Student: The target is ACR from Marinomonas spartinae: MLRKRFYPQKRWSVPKKAILSVCIFLLINAPFSQGTEITKHCDLYFSNGVRLEAVPTAETNAQRRKGLSNRKNAGAGMLFVYPEAAPREFWMHNTLIPLTAGFLDANGVIINLAHMKPNTDTLHKSVQPAKTVLELGEGGFKKYGLKKGVRLEMTVCLQKG

The starting binder is: MDKFLEKLAKKYGEDEAEFIAQFYEELAKIEDAEEFEEVLEEIYRENSYNSDLYEFRQIREFIFENLFLGA

This is the structural model for those sequences.
Amino acid sequence: MLRKRFYPQKRWSVPKKAILSVCIFLLINAPFSQGTEITKHCDLYFSNGVRLEAVPTAETNAQRRKGLSNRKNAGAGMLFVYPEAAPREFWMHNTLIPLTAGFLDANGVIINLAHMKPNTDTLHKSVQPAKTVLELGEGGFKKYGLKKGVRLEMTVCLQKG
Amino acid sequence: MDKFLEKLAKKYGEDEAEFIAQFYEELAKIEDAEEFEEVLEEIYRENSYNSDLYEFRQIREFIFENLFLGA
Repeated sequence: MLRKRFYPQKRWSVPKKAILSVCIFLLINAPFSQGTEITKHCDLYFSNGVRLEAVPTAETNAQRRKGLSNRKNAGAGMLFVYPEAAPREFWMHNTLIPLTAGFLDANGVIINLAHMKPNTDTLHKSVQPAKTVLELGEGGFKKYGLKKGVRLEMTVCLQKG
Repeated sequence: MDKFLEKLAKKYGEDEAEFIAQFYEELAKIEDAEEFEEVLEEIYRENSYNSDLYEFRQIREFIFENLFLGA
């Protein structure tokens, strides 16, 4: 699907941009999937006694860019791991299933949840800096009692080569 | 090998450097700062799905500083 590259209500002074943008626009829209495959799965142990098993864990930028997009179901969910805590602004671009994001601070404490609708560009924000984000299918956080204040206490991960 | 791609790989990983490498020659041709930022933003927006947009702004800033300004 072609998408307008700019927000032009009218085109005034961008002939130079238009020429270069056409070339790079074709490159931008070519599929790129290098390095997006998940190779790490973690068992997650929470302060309320719940254990989530074999959660796909995205730790590279390429894996985090893809997330759970193009999946028909959430499966075991996904854990997003970042090198440092920062404000997070998640969206559901090209994401076919509803998800709930749980934002976790640097101590693993769930800060807030965001219920996210499929195929929306709405930004869902952590209310404080988050170092990890857990995504589960619709109702998953409620099912496991994973709410604000519950802490991810331990992870045990297996890396596949 | 290009020093910029080495810096990018060191800070954000080799897979990010490989991702940007496919656009490197076209990005390097852009002489206008505003156009460079707009093209780079479009690259990340169109290749980001279920993901965090804050991280992309940080990476785009690093690329602007080290490729456009540092070239």

Tutor: Every structure and binding outcome here comes from computation rather than measurement.

Student: The first design combines L53V and F56N in helix 4. Binder Leu53 makes a backbone hydrogen bond with target Glu89 and touches Trp91 and Leu123, while binder Phe56 lies against target Arg65. How does predicted affinity change?

Tutor: Predicted affinity rises, making this the best design so far. Val53 and Asn56 keep those contacts, and binder Tyr44 now meets target Arg65. Smaller side chains may let the helix settle better, but neither swap can be credited alone.

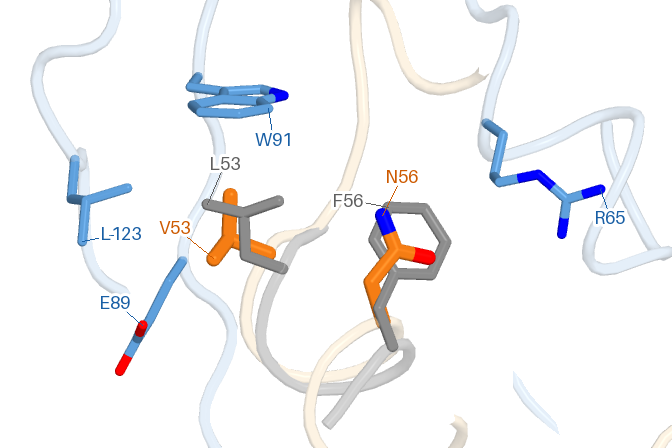
L53V and F56N, with old side chains gray, new ones orange, and target Arg65, Glu89, Trp91 and Leu123 blue. The close-ups each come from a single predicted structure, whose polar contacts are dashed; only those that persist from model to model count as bonds in the text.

Student: Binder Glu16, in helix 2, touches target Asn61 and forms a salt bridge with Arg65. Does adding E16M diminish binding?

Tutor: No, predicted binding is about the same, and the swap is not kept. Met16 still touches Asn61, and the pose shifts so that binder Asp15 bonds to the target backbone at Asn61 and Ala62. That may offset the lost salt bridge.

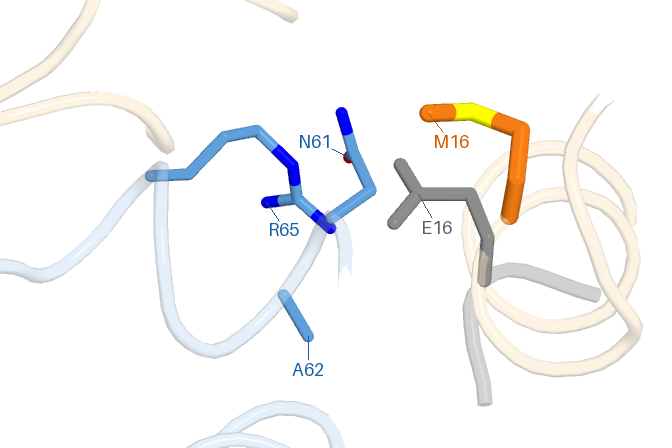
E16M beside target Asn61, Ala62 and Arg65.

Student: Binder Glu35, in helix 3, rests against target Ile19. Does E35K push affinity up or down?

Tutor: Neither, the predictions suggest, so Glu35 stays. The pose shifts and Lys35 finds no stable partner, so charge here seems to matter little.

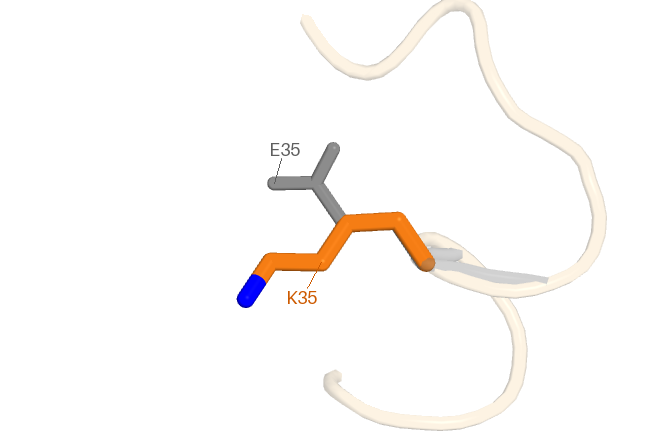
E35K, with the old binder overlaid on the new pose and no target residue near enough to draw.

Student: Binder Phe23, in helix 2, contacts target Leu27 and Ile28. Describe the effect of F23Y.

Tutor: Predicted affinity holds steady, and Phe23 stays. Tyr23 touches only Leu27, which suggests the Ile28 contact is dispensable.

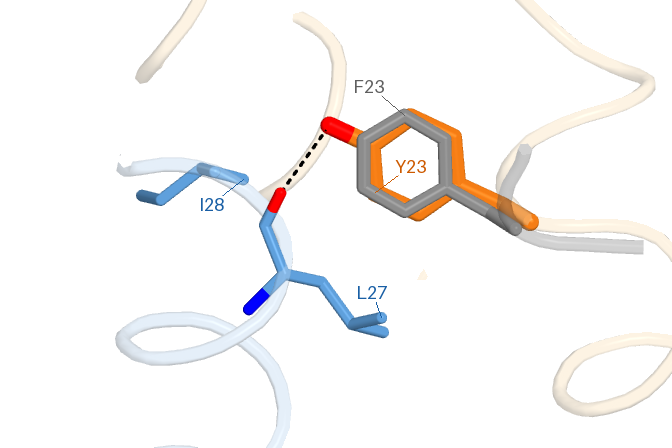
F23Y with target Leu27 and Ile28.

Student: Returning to binder Glu35, next to target Ile19, is binding diminished by E35I?

Tutor: No, modelled binding is essentially unchanged, and the swap is set aside. Like lysine, isoleucine makes no lasting contact, so added hydrophobicity apparently buys nothing here.

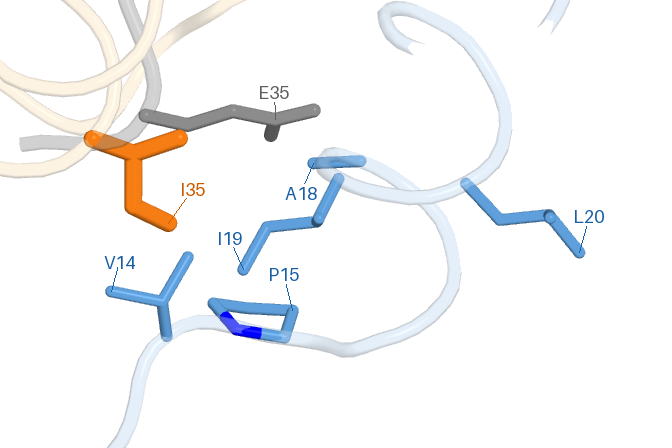
E35I near target Ala18, Ile19 and Leu20.

Student: Asn50, in the binder loop between helices 3 and 4, touches target Gly67 and Thr95. It hydrogen bonds to Glu135, to the Leu68 backbone and, through its own backbone, to Thr95. Which way does N50S move affinity?

Tutor: Down, in the prediction, so Asn50 stays. Ser50 preserves those hydrogen bonds but loses Gly67, and the pose shifts. Serine may be too short to fill this site.

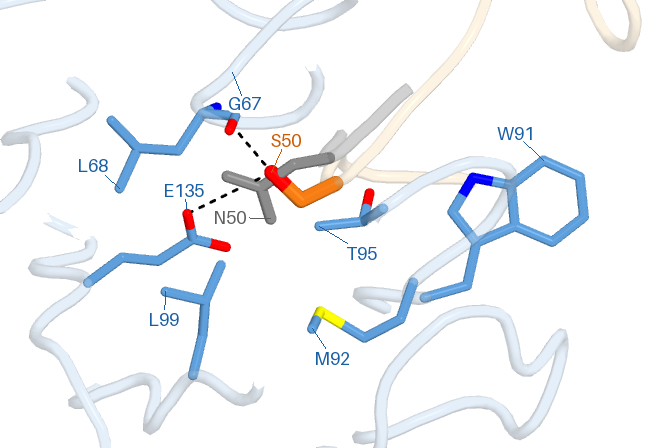
N50S among target Gly67, Leu68, Thr95 and Glu135.

Student: What happens when N50G removes that binder side chain from beside target Gly67 and Glu135?

Tutor: Predicted affinity falls sharply, and the swap is dropped. The binder cannot be placed reliably, so there are no contacts to read. Glycine probably empties the site and may also loosen the loop.

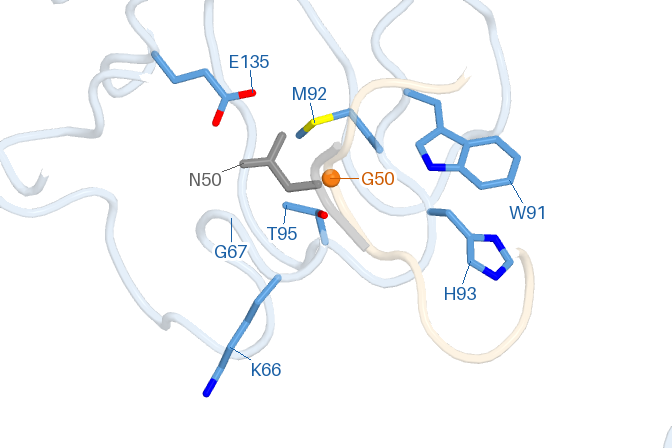
N50G with target Gly67, Trp91, Thr95 and Glu135.

Student: Binder Arg45, in helix 3, touches target His93 and bonds to it through the backbone. Does R45L weaken binding?

Tutor: No, computed binding is about level, and Arg45 stays. Leu45 leans on target Trp91 instead, plausibly trading one modest contact for another.

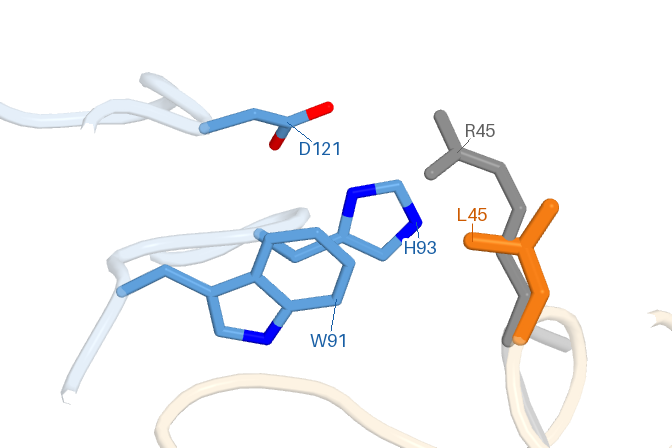
R45L near target Trp91, His93 and Asp121.

Student: I'd welcome your opinion on F23V, which removes the binder's ring from target Leu27 and Ile28. Up or down?

Tutor: Neither direction is predicted, so the swap is not kept. Val23 touches target Cys23, Ile24 and Leu27. This hydrophobic stretch seems to accept several shapes without preferring any.

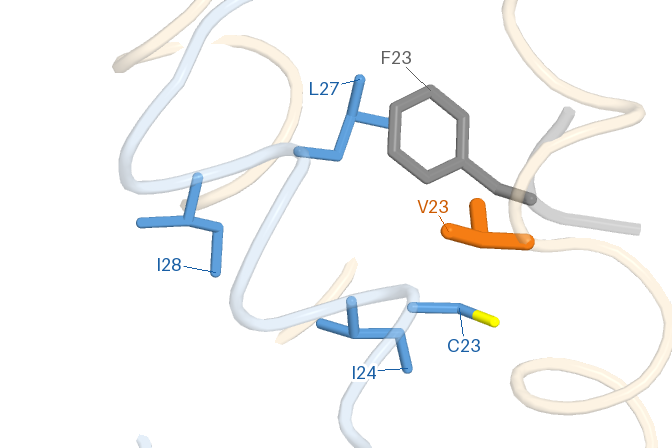
F23V with target Cys23, Ile24, Leu27 and Ile28.

Student: In helix 2, binder Phe19 contacts target Phe32 and Arg65, and binder Glu26 contacts target Ile24. Describe the change from F19L with E26M.

Tutor: Predicted affinity drops steeply, and both swaps are discarded. No dependable bound arrangement emerges. Losing the aromatic ring against Arg65 could be responsible, but the two effects cannot be separated.

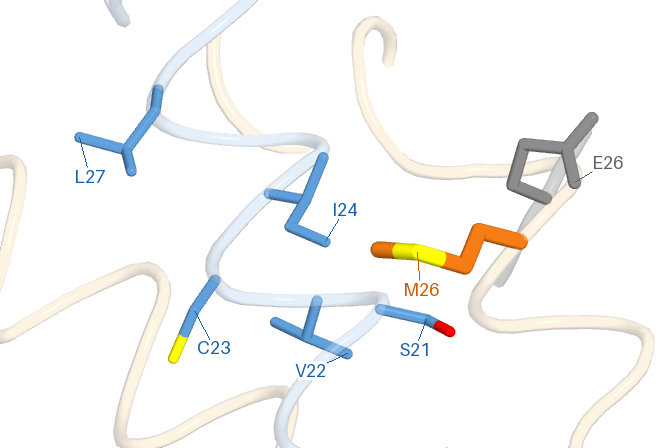
E26M beside target Cys23, Ile24 and Leu27.

Student: Binder Asn50 sits against target Gly67 and Thr95 and bonds to Leu68 and Glu135. Is binding diminished in the N50D design?

Tutor: No, predicted binding is enhanced, and this becomes the best design so far. Asp50 keeps the Gly67, Leu68 and Thr95 contacts, reaches target Leu99, and adds hydrogen bonds to Thr95 and the Ser69 backbone. Aspartate matches asparagine's size and accepts hydrogen bonds strongly, which may outweigh repulsion from nearby Glu135.

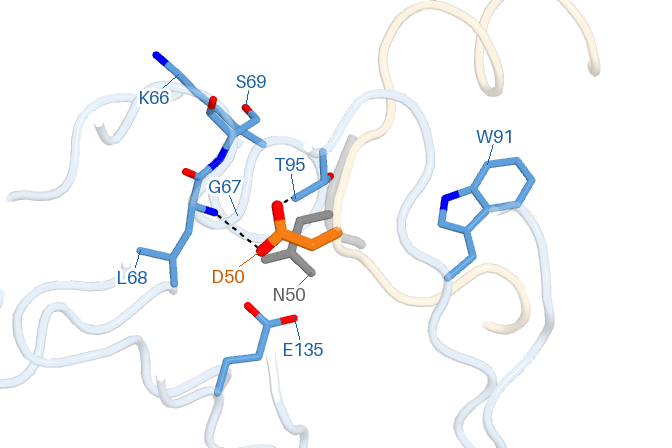
N50D among target Gly67, Leu68, Ser69, Thr95 and Glu135.

Student: In that design, binder Glu16 still pairs with target Arg65. Does E16S send affinity up or down?

Tutor: Up, by prediction, so Ser16 joins the best design so far. It only grazes target Asn61, while the pose shifts and binder Asp15 bonds to the target backbone at Asn61 and Ala62. Methionine brings the same Asp15 bonds without a gain, so they are not the whole explanation; serine's small size may help.

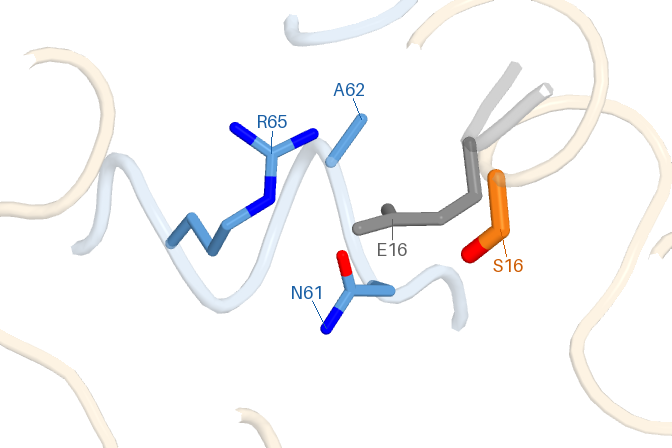
E16S beside target Asn61, Ala62 and Arg65.

Student: Binder Arg45 now lies against target Trp91 and His93 and forms a salt bridge with Asp121. What does R45L do in this setting?

Tutor: Predicted affinity falls, so Arg45 stays. Leu45 touches both rings but cannot pair with Asp121. The earlier design has no such bridge to lose, which probably explains why the same swap is harmless there.

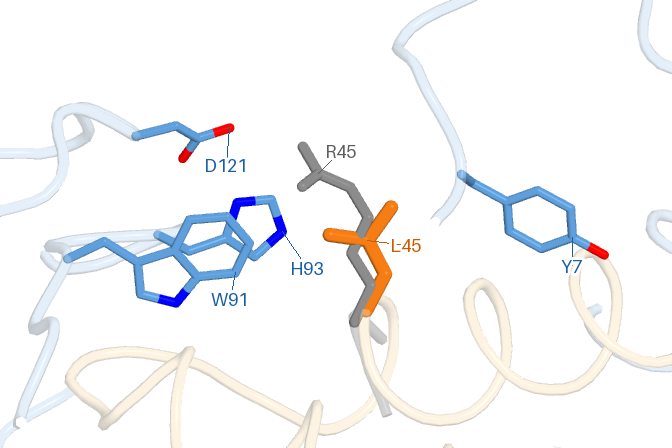
R45L with target Tyr7, Trp91, His93 and Asp121.

Student: Binder Asp50 touches target Gly67 and Thr95 and bonds to the Leu68 backbone, close to Glu135. Does D50A diminish binding?

Tutor: Yes, predicted binding is diminished, and Asp50 stays. Ala50 retains only the Thr95 contacts. Removing the like charge near Glu135 apparently does not repay losing Gly67 and Leu68.

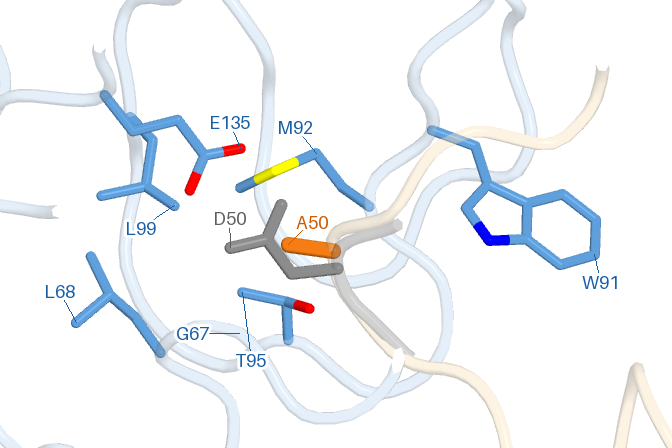
D50A among target Gly67, Leu68, Thr95 and Glu135.

Student: D50Q puts a longer, neutral binder side chain where aspartate meets target Gly67, Leu68 and Thr95. Which way does affinity go?

Tutor: Far down, in the prediction, so Asp50 stays again. Gln50 bonds to the Leu68 backbone and Glu135 but loses Gly67 and Thr95, and binder Tyr49 loses target Lys66. The extra length probably keeps the loop from seating.

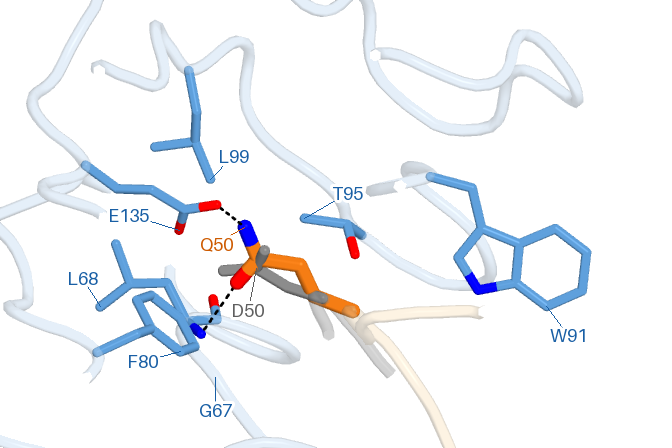
D50Q with target Gly67, Leu68, Thr95 and Glu135.

Student: Binder Glu55, in helix 4, hydrogen bonds to target Asn61, forms a salt bridge with Arg64 and touches Tyr82. Describe the effect of E55D.

Tutor: Predicted affinity falls greatly, and Glu55 stays. The binder's placement becomes too uncertain to interpret. Since the charge is unchanged, aspartate presumably lacks the reach to join those partners.

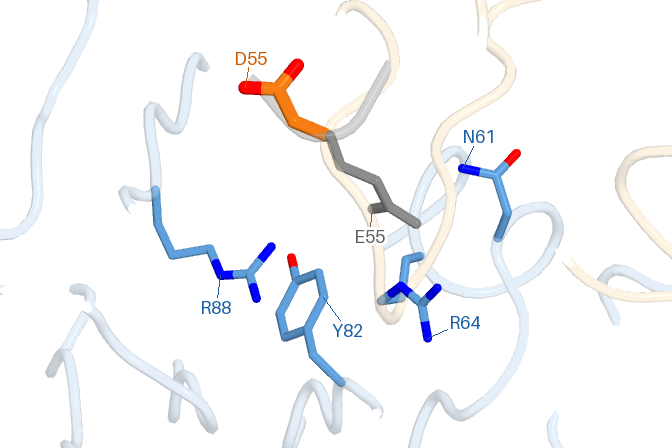
E55D overlaid on the earlier design's pose, with target Asn61, Arg64, Tyr82 and Arg88.

Student: Which design is best overall?

Tutor: The one carrying E16S, N50D, L53V and F56N, which has a confidently modelled interface and far better predicted binding than the start: MDKFLEKLAKKYGEDSAEFIAQFYEELAKIEDAEEFEEVLEEIYRENSYDSDVYENRQIREFIFENLFLGA

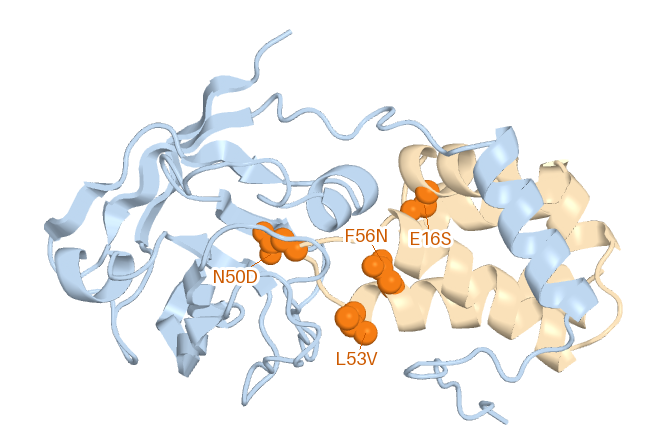
The final complex, with the target pale blue, the binder pale orange and side chains changed from the start as orange spheres.

Student: What does this target want from a binder?

Tutor: The predictions favor an interface centered on the binder's loop and helix 4. Binder Tyr49, Ser51 and Val53 pair backbone to backbone with target Arg65, Trp91 and Glu89, respectively. Binder Asp52 and Arg57 add salt bridges to target Arg88 and Glu89, though no swap tests them.

On the binder, they favor aspartate at 50, with asparagine next, glutamate at 55 to reach target Arg64, and arginine at 45 when it can pair with target Asp121. They also favor serine at 16, and Val53 together with Asn56. Positions 23 and 35 tolerate the swaps tried without gaining. The predictions argue against shrinking or lengthening residue 50, shortening Glu55, or combining F19L with E26M.